# Reading a Nanobody Interface on a DUF1292 Domain

## The target and its site

The target is a DUF1292 domain-containing protein from Eubacteriales, and the sequence used here may be only one domain of it.

Target sequence: MLEIKTSSGFEIEINEQVLDNMELIDALSELEDNEFAISKVTLLVLGKEGKKRLYDHLRREDGTVPVQKVADEIGEIFTSQTGEAGKN

The binder is a nanobody, numbered sequentially along the chain shown.

Starting nanobody: DVQLVESGGGLVQAGGSLGLSCAASGTITLNLRTGWYRQAPGKQREMVATSSIFRPPKYADSAKGRFTISRDNAKNTVYLQMNSLKPEDTAVYYCNYDVLTPTGRITDYWGQGTQVTVSS

Backbone model:
């Protein structure tokens, strides 16, 4: 289990094996040309409960969930594993 | 194994333009995020522009309106078009890729850098 905390304060545990999933790779590839594939990526990474928790975390006062903020959070989850400290 | 090679640097007068490119050799499965960074003498490396599959390009304030990041997925190449160059843009420019491997790991790669010198 990976314990993730994003810069917005969202916290979740995810199974490392979710990244070893061809359906996730397919959805990520689709995302290059179709921003709406972020919905599939979110489900495949976080599961149903995790997706709901992320949406609730980002929900505006008017009840809507910003698409770009979801994409930003998911991107942060993926890139938090890279060696940014090694980028000197 | 992946190697990134920057090109397009050089000497240019203030107000001029340069196009940088960053070509990847080797096997790349999926490039999740690409960035251009620069380091001037006596300064820390700083982000100039980033692009990813998750969001539109993001630029440092010093680059907005003058620099444009783009990519050619068929060639595994990323570009930085730099216009209206200033002496303050003088630095070594580095490209960086965050890549998803077939085994589900995310790994980053860096180029060796290309010098950009802007004379007044």
């Amino acid at each position: 289990m990976l314990e993730i905390k994003t810069s917005s304060g969202f916290e979740i545990e995810i199974n490392e094996q979710v990244l070893d999933n061809m359906e996730l790779i397919d959805a990520l590839s689709e995302l290059e040309d179709n921003e709406f594939a972020i919905s599939k990526v979110t489900l495949l990474v976080l599961g149903k409960e995790g997706k709901k928790r992320l949406y609730d975390h980002l929900r505006r006062e008017d009840g809507t969930v910003p698409v770009q903020k979801v994409a930003d959070e998911i991107g942060e989850i993926f890139t938090s594993q890279t060696g940014e400290a090694g980028k000197n | 194994d992946v190697q990134l090679v920057e090109s397009g640097g050089g000497l240019v007068q203030a107000g001029g333009s340069l196009g940088l490119s960053c070509a990847a050799s080797g096997t790349i499965t999926l490039n999740l995020r690409t960035g251009w960074y620069r380091q001037a003498p006596g300064k820390q490396r700083e982000m100039v522009a980033t692009s990813s599959i998750f969001r539109p390009p993001k630029y440092a304030d010093s680059a907005k309106g003058r620099f444009t990041i783009s990519r050619d997925n068929a060639k595994n190449t990323v570009y930085l078009q730099m216009n209206s160059l200033k002496p303050e843009d003088t630095a070594v420019y580095y490209c960086n890729y965050d890549v998803l491997t077939p085994t589900g790991r995310i790994t980053d790669y860096w180029g060796q850098g290309t010098q950009v010198t802007v004379s007044s």

The site combines a greasy helical surface with a charged edge. On the target, Ile25, Leu28, Leu31, Ile74 and Phe78 offer hydrophobic surface, while Glu32, Asp72, Glu84 and Lys87 offer charge. In the starting model, the binder's Leu30 and Leu32 (CDR1), Ile53 and Phe54 (CDR2) and Leu100 and Ile106 (CDR3) cover the greasy part. The binder's Arg33 pairs with target Glu84, its Arg55 with Asp72, and its Asp98 with Lys87.

Structures and outcomes alike are computer predictions, judged at the modelled interface; nothing here is measured, and whether any of these designs binds is unknown. Each step edits the working design, meaning the best one so far.

## The greasy patch and the lysine edge

Q: Step 1 makes F54V + P56T in CDR2 and G104L in CDR3. How does the combination compare with the starting design?

A: It underperforms in silico, so the working design is unchanged. Before the edits, the binder's Phe54 packs against Leu28, Leu31, Ile74, Gly75 and Phe78 and hydrogen-bonds Gln68 through its own backbone. Pro56 only grazes Gln68, and Gly104 grazes Leu19. The variant has no reliably modelled placement, so its new contacts can't be read. Valine's smaller side chain may fill the greasy patch less well, but three edits came together and none can be singled out.

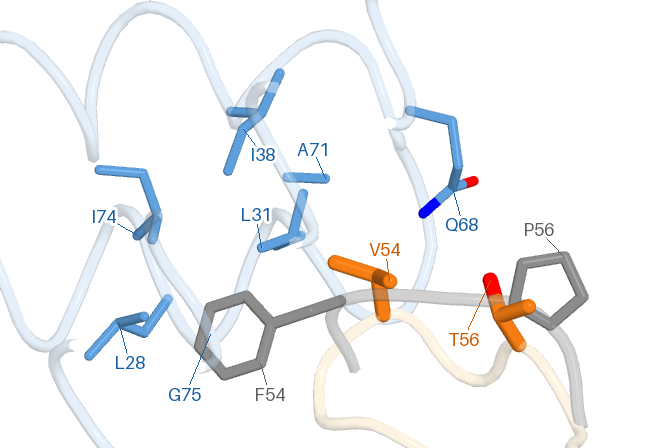
Close-up of F54V and P56T, with the old side chains gray, the new ones orange and target residues, including Leu28, Leu31, Ile74 and Gln68, blue. Only one of the repeated predictions is pictured each time, with dashes for its possible hydrogen bonds; the description keeps to bonds found in a majority of the models.

Q: Step 2 makes a single edit near the end of CDR3, D108A. What does removing this acidic side chain do?

A: Predicted binding is weaker, and the edit is not kept. Asp108 lies against target Lys87 in the working design. Alanine is small and uncharged, so it offers that lysine no opposite charge, which is a plausible reason for the drop. Again the variant's placement is too uncertain to show what replaces the old contact.

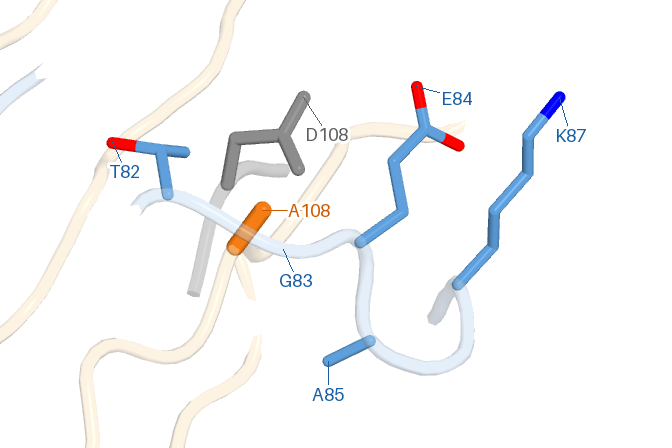
Close-up of D108A beside target residues Thr82, Gly83, Glu84, Ala85 and Lys87.

## The first two loops on the helices

Q: Step 3 turns to CDR1 with L30M, exchanging one hydrophobic side chain for another. Does the exchange matter?

A: The edit outperforms the starting design in silico and is carried forward. Leu30 packs against target Leu28; Met30 keeps that contact and also reaches Ser29. Elsewhere, the binder's Ile106 gains a contact with Leu19. Methionine's longer, still greasy side chain probably helps it cover more of the helix.

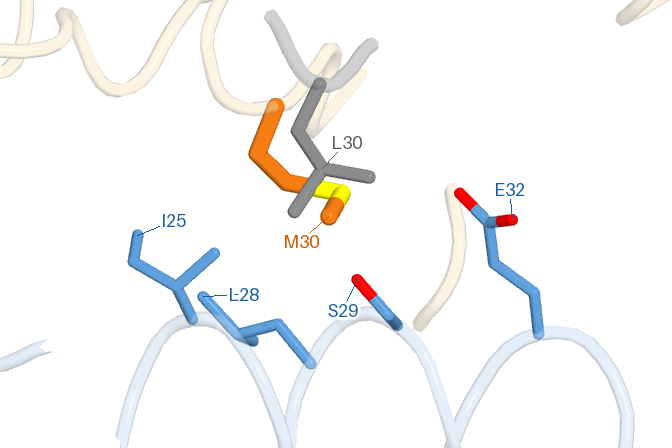
Close-up of L30M with target residues Ile25, Leu28, Ser29 and Glu32.

Q: Step 4 makes R55S in CDR2, replacing a long, positively charged side chain with a short, neutral one. What follows?

A: The predicted result is about level, so the working design keeps Arg55. The arginine forms a salt bridge with target Asp72, whereas Ser55 merely brushes Gln68 and Asp72. Losing an ion pair with so little effect suggests that this one contributes little to the modelled interface.

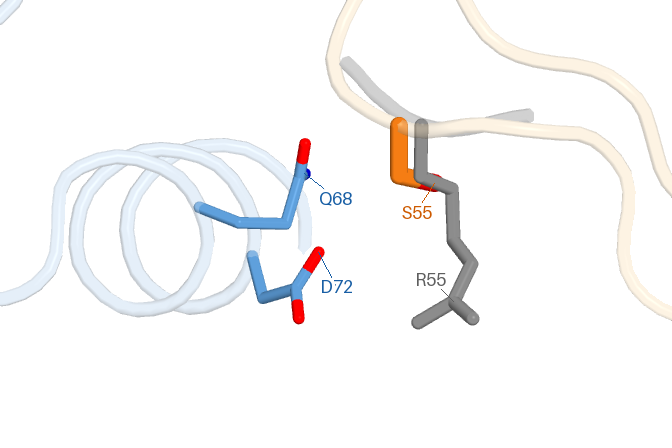
Close-up of R55S with target residues Gln68 and Asp72.

## The third loop against Leu19 and Phe78

Q: Step 5 makes I106L in CDR3, a change of shape with hardly any change in size or greasiness. Is the difference visible?

A: The modelled interface improves, and Leu106 joins the working design. Both side chains pack against target Leu19, Phe78 and Gln81, so the list of contacts doesn't explain the gain. Leucine branches at a different point from isoleucine, and a better fit in the same place is a reasonable guess.

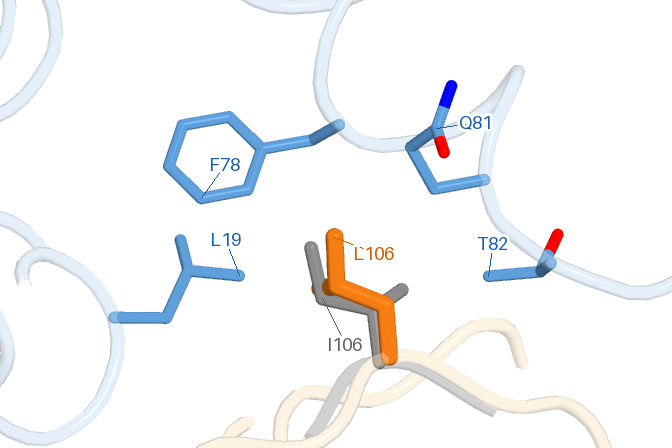
Close-up of I106L with target residues Leu19, Phe78, Gln81 and Thr82.

Q: Step 6 makes G104S, also in CDR3, giving a bare glycine a small polar side chain. What happens?

A: The edit underperforms the working design in silico, and Gly104 stays. The glycine only skims target Leu19 and Asp20, while Ser104 packs against both. More contact therefore comes with a poorer prediction, and the contacts don't say why.

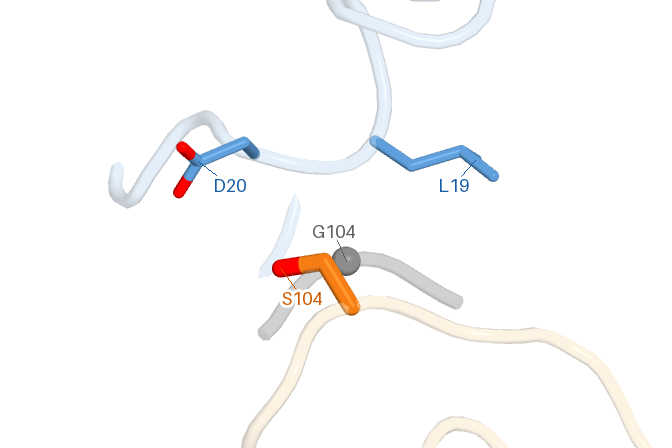
Close-up of G104S with target residues Leu19 and Asp20.

Q: Step 7 returns to position 106 with L106F, placing an aromatic ring where leucine sits. Does the ring suit this spot?

A: Predicted binding is far weaker, and Leu106 remains. The phenylalanine touches the same target residues, Leu19, Phe78 and Gln81, but the binder's Asp98 loses its packing against Thr79. The ring is bulkier than leucine, so it may crowd the neighbouring contacts.

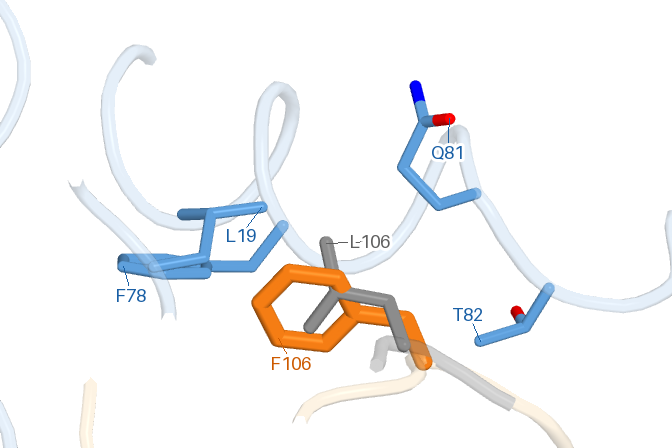
Close-up of L106F with target residues Leu19, Phe78, Gln81 and Thr82.

## Across the three loops

Q: Step 8 combines T29A + M30V in CDR1 with R55S in CDR2. How does the trio fare?

A: It outperforms the working design in silico, and all three edits are carried forward. Thr29 has no steady target contact, but Ala29 packs against Ile25. Val30 keeps Leu28, gives up Ser29 and adds Ile25. Ser55 again loses the salt bridge with Asp72. Elsewhere, the binder's Phe54 gains Ile38 and its Leu100 loses Ile25. Small greasy side chains plausibly suit Ile25, though the gain belongs to the trio and can't be divided.

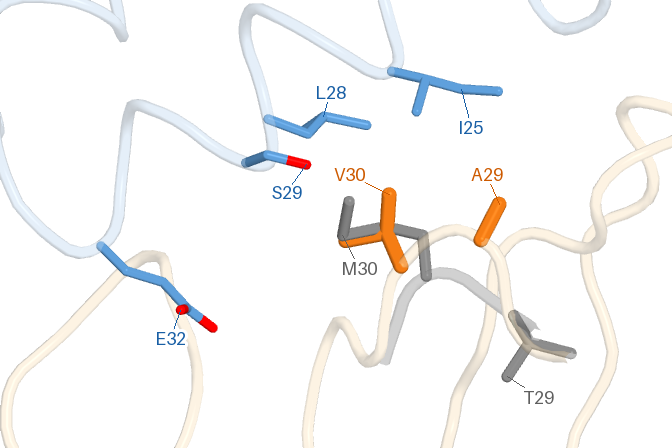
Close-up of M30V and T29A with target residues Ile25, Leu28, Ser29 and Glu32.

Q: Step 9 tries G104S once more, now on a working design with Ala29, Val30 and Ser55. Does the new setting change the answer?

A: This time the modelled interface improves, and Ser104 is kept. The serine packs against target Leu19 and Asp20, as in step 6, but now also hydrogen-bonds Asp20. The binder's Arg33 regains its salt bridge with Glu84, and Asp108 gains a backbone-to-backbone hydrogen bond with Thr82, while Ala29 loses Ile25. The added polar contact with Asp20 may explain the reversal, which shows that an edit's value can depend on its surroundings.

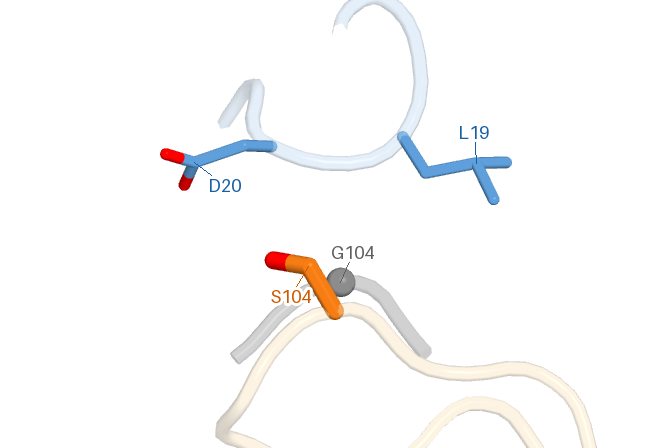
Close-up of G104S in the later working design, with target residues Leu19 and Asp20.

## The third loop's far side and its acidic end

Q: Step 10 changes three CDR3 positions together, T101L + P102S + R105T. What does the interface register?

A: Almost nothing: the prediction is level with the working design, which stays as it is. None of the three residues has a steady target contact before or after the edits. Side chains that don't meet the target would be expected to have little direct effect.

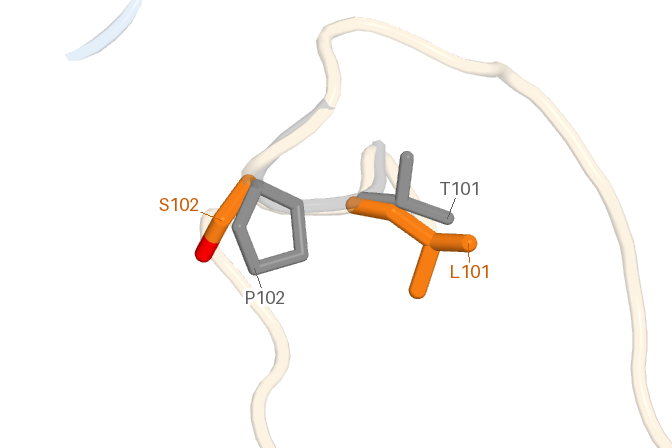
Close-up of T101L and P102S, where no target residue is close enough to be drawn.

Q: Step 11 makes D108L, trading the acidic side chain for a greasy one. Can leucine serve here?

A: The edit underperforms by a wide margin in silico, and Asp108 stays. The aspartate forms a salt bridge with target Lys87, packs against Thr82 and shares a backbone-to-backbone hydrogen bond with it. Leu108 keeps only the packing. The binder's Tyr37 also loses Lys87, and its Arg71 loses a salt bridge with Glu32. Leucine has no charge to offer the lysine, a likely part of the cost.

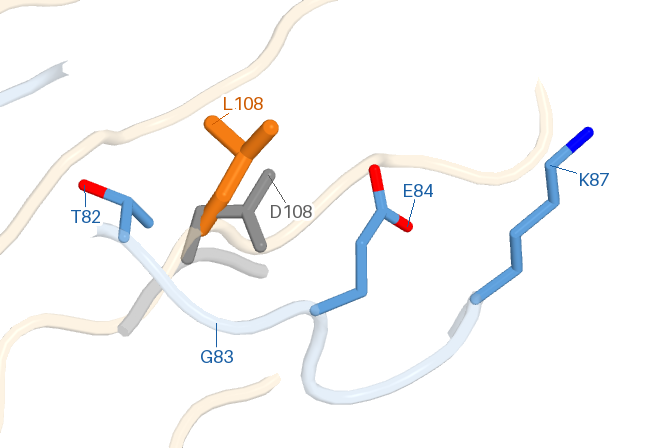
Close-up of D108L with target residues Thr82, Gly83, Glu84 and Lys87.

Q: Step 12 combines T34A in CDR1 with T107G + D108N in CDR3. Asparagine resembles aspartate in size but is neutral. Is that close enough?

A: The combination does far worse in the predictions and is dropped. Asn108 hydrogen-bonds target Ser80 but loses the contacts with Thr82 and Lys87. The whole modelled pose shifts, and Arg33 loses its salt bridge with Glu84. Thr34 had no steady contact and Thr107 only a glancing one with Thr82. The missing charge at 108 fits the result, but the three edits can't be separated.

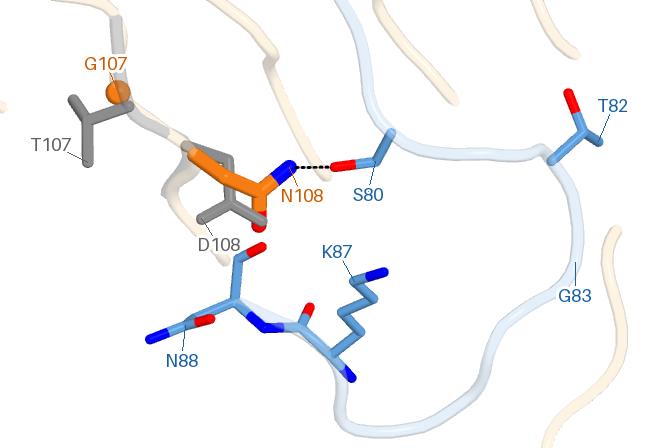
Close-up of D108N and T107G with target residues Ser80, Thr82, Gly83, Lys87 and Asn88.

Q: Step 13 makes R33A in CDR1 with S104G + D108E in CDR3. Glutamate preserves the charge at 108; does the design hold up?

A: The modelled interface deteriorates badly, and the working design stands. Glu108 keeps the salt bridge with target Lys87 and the packing on Thr82, but not the backbone hydrogen bond. Ala33 can't pair with Glu84, and Gly104 no longer hydrogen-bonds Asp20. Losing charge at 33 and polarity at 104 may both contribute; the share of each is unknown.

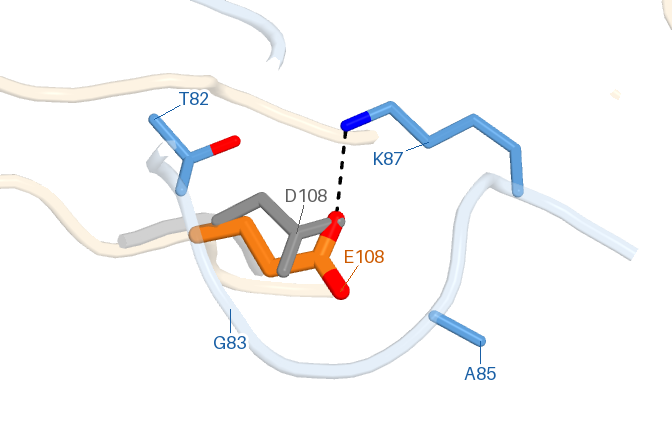
Close-up of D108E with target residues Thr82, Gly83, Ala85 and Lys87.

## Inside the third loop and along the edge of the second

Q: Step 14 makes D98H in CDR3, swapping an acid for an aromatic, often neutral side chain. What becomes of the interface?

A: Predicted binding is much weaker, so Asp98 stays. It packs against target Thr79 and Thr82, hydrogen-bonds Thr82 and forms a salt bridge with Lys87. His98 retains Thr79, with a hydrogen bond to its backbone, but loses the other two residues. The binder's Arg33 also loses Glu84. Histidine lacks the negative charge that suits a lysine, which probably matters.

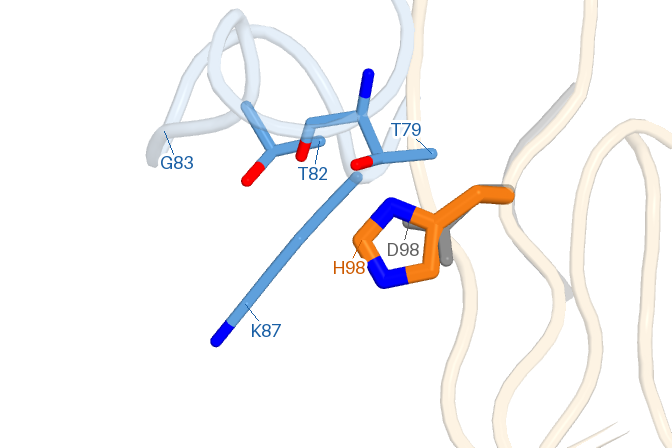
Close-up of D98H with target residues Thr79, Thr82, Gly83 and Lys87.

Q: Step 15 makes L100P, putting a rigid residue in the middle of CDR3. Does the loop accept it?

A: The edit falls far short of the working design in silico, and Leu100 is retained. Leu100 only skims target Ile25 and Leu28, while Pro100 packs more firmly against Ile25. The losses lie elsewhere: Arg33 lets go of Glu84, and Arg71 and Asn73 both lose Glu32. Proline's rigidity may disturb the loop, outweighing the local gain.

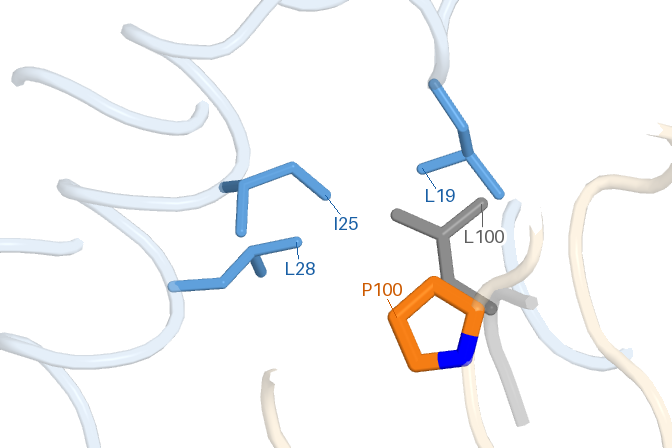
Close-up of L100P with target residues Leu19, Ile25 and Leu28.

Q: Step 16 makes P56I at the edge of CDR2. How much can one peripheral residue matter?

A: A great deal, according to the model: the edit is far worse and isn't kept. Pro56 barely meets target Gln68, and the variant has no dependable placement to compare. The contacts therefore leave the size of this drop unexplained.

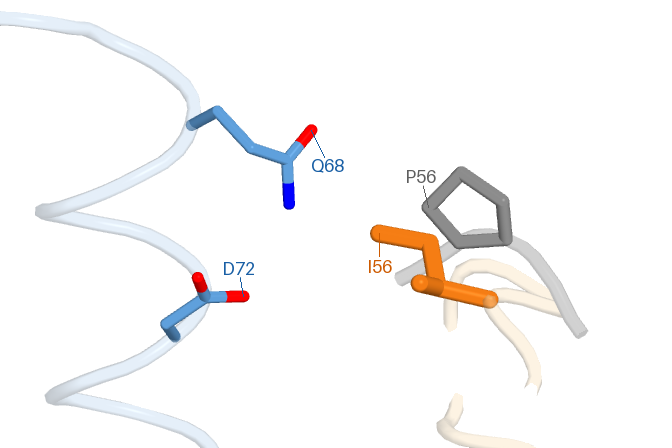
Close-up of P56I with target residues Gln68 and Asp72.

## The third loop from Asp98 to Asp108

Q: Step 17 makes D98E + L100P + S104A, all in CDR3. Does keeping the acid at 98 carry the trio?

A: No, the trio underperforms heavily in silico, and the working design is unchanged. Glu98 holds the salt bridge with target Lys87 but loses Thr79 and Thr82. Pro100 again packs on Ile25, and Ala104 has no steady contact. Arg33 loses Glu84, and Arg71 loses Glu32. L100P alone was already far worse, so it may account for much of this, leaving the other two edits unjudged.

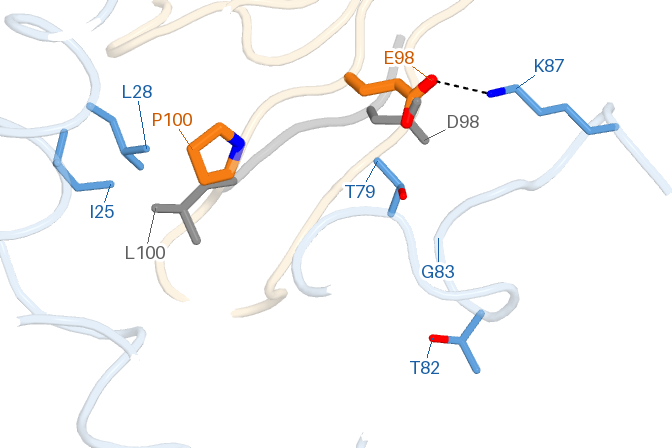
Close-up of D98E and L100P with target residues Ile25, Leu28, Thr79, Thr82, Gly83 and Lys87.

Q: Step 18 makes D108T, a small, polar but uncharged replacement. Can hydrogen bonds stand in for charge?

A: Not in the predictions, where the edit is far worse and Asp108 stays. Thr108 hydrogen-bonds target Thr82 and forms backbone-to-backbone hydrogen bonds with Gly83 and Ala85, yet the salt bridge with Lys87 is gone. Arg33 also loses Glu84. The missing negative charge is the likeliest simple reason.

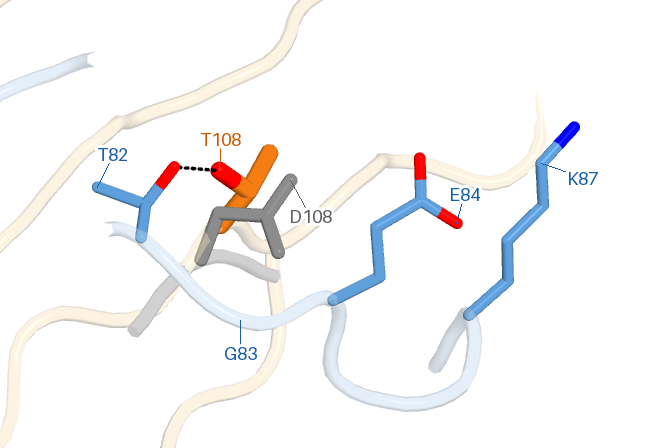
Close-up of D108T with target residues Thr82, Gly83, Glu84 and Lys87.

## What this target wants from a binder

The overall best is the working design from step 9, predicted to be far better than the start. It carries T29A, L30V, R55S, G104S and I106L.

Final nanobody: DVQLVESGGGLVQAGGSLGLSCAASGTIAVNLRTGWYRQAPGKQREMVATSSIFSPPKYADSAKGRFTISRDNAKNTVYLQMNSLKPEDTAVYYCNYDVLTPTSRLTDYWGQGTQVTVSS

The predictions favor an acid at 108, facing target Lys87. Alanine, leucine and threonine each fare worse there alone; asparagine and glutamate fail only in combinations, so glutamate remains open. Aspartate also suits 98, where histidine alone is far worse.

For the greasy surface, the predictions favor leucine at 106, over both isoleucine and phenylalanine. At 30, methionine beats leucine, and valine does well alongside Ala29 and Ser55. Phe54 covers much of the patch, but its replacement was tried only among other edits. The same caution applies to Arg33, which pairs with Glu84.

Serine at 104 helps only in the later setting, where it hydrogen-bonds Asp20. Position 55 tolerates serine, so the salt bridge with Asp72 seems dispensable. Positions 101, 102 and 105 appear permissive, at least for the three edits tried together.

What to avoid, on these predictions, is an uncharged residue at 108, an aromatic ring at 106, proline at 100 and isoleucine at 56. The last two are reminders that a residue with little target contact can still matter greatly.

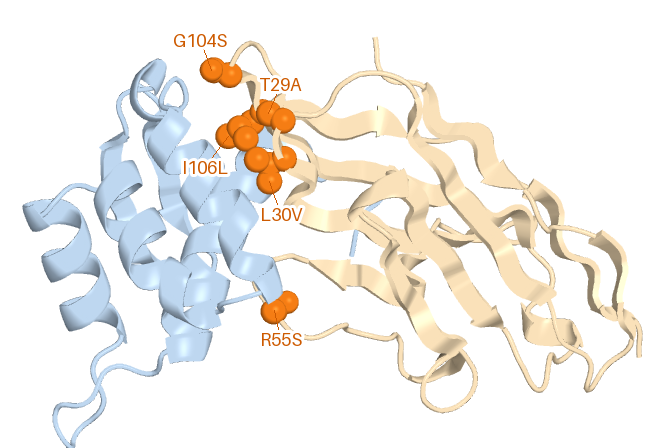
The whole final complex, with the target pale blue, the binder pale orange and the side chains that differ from the start shown as orange spheres.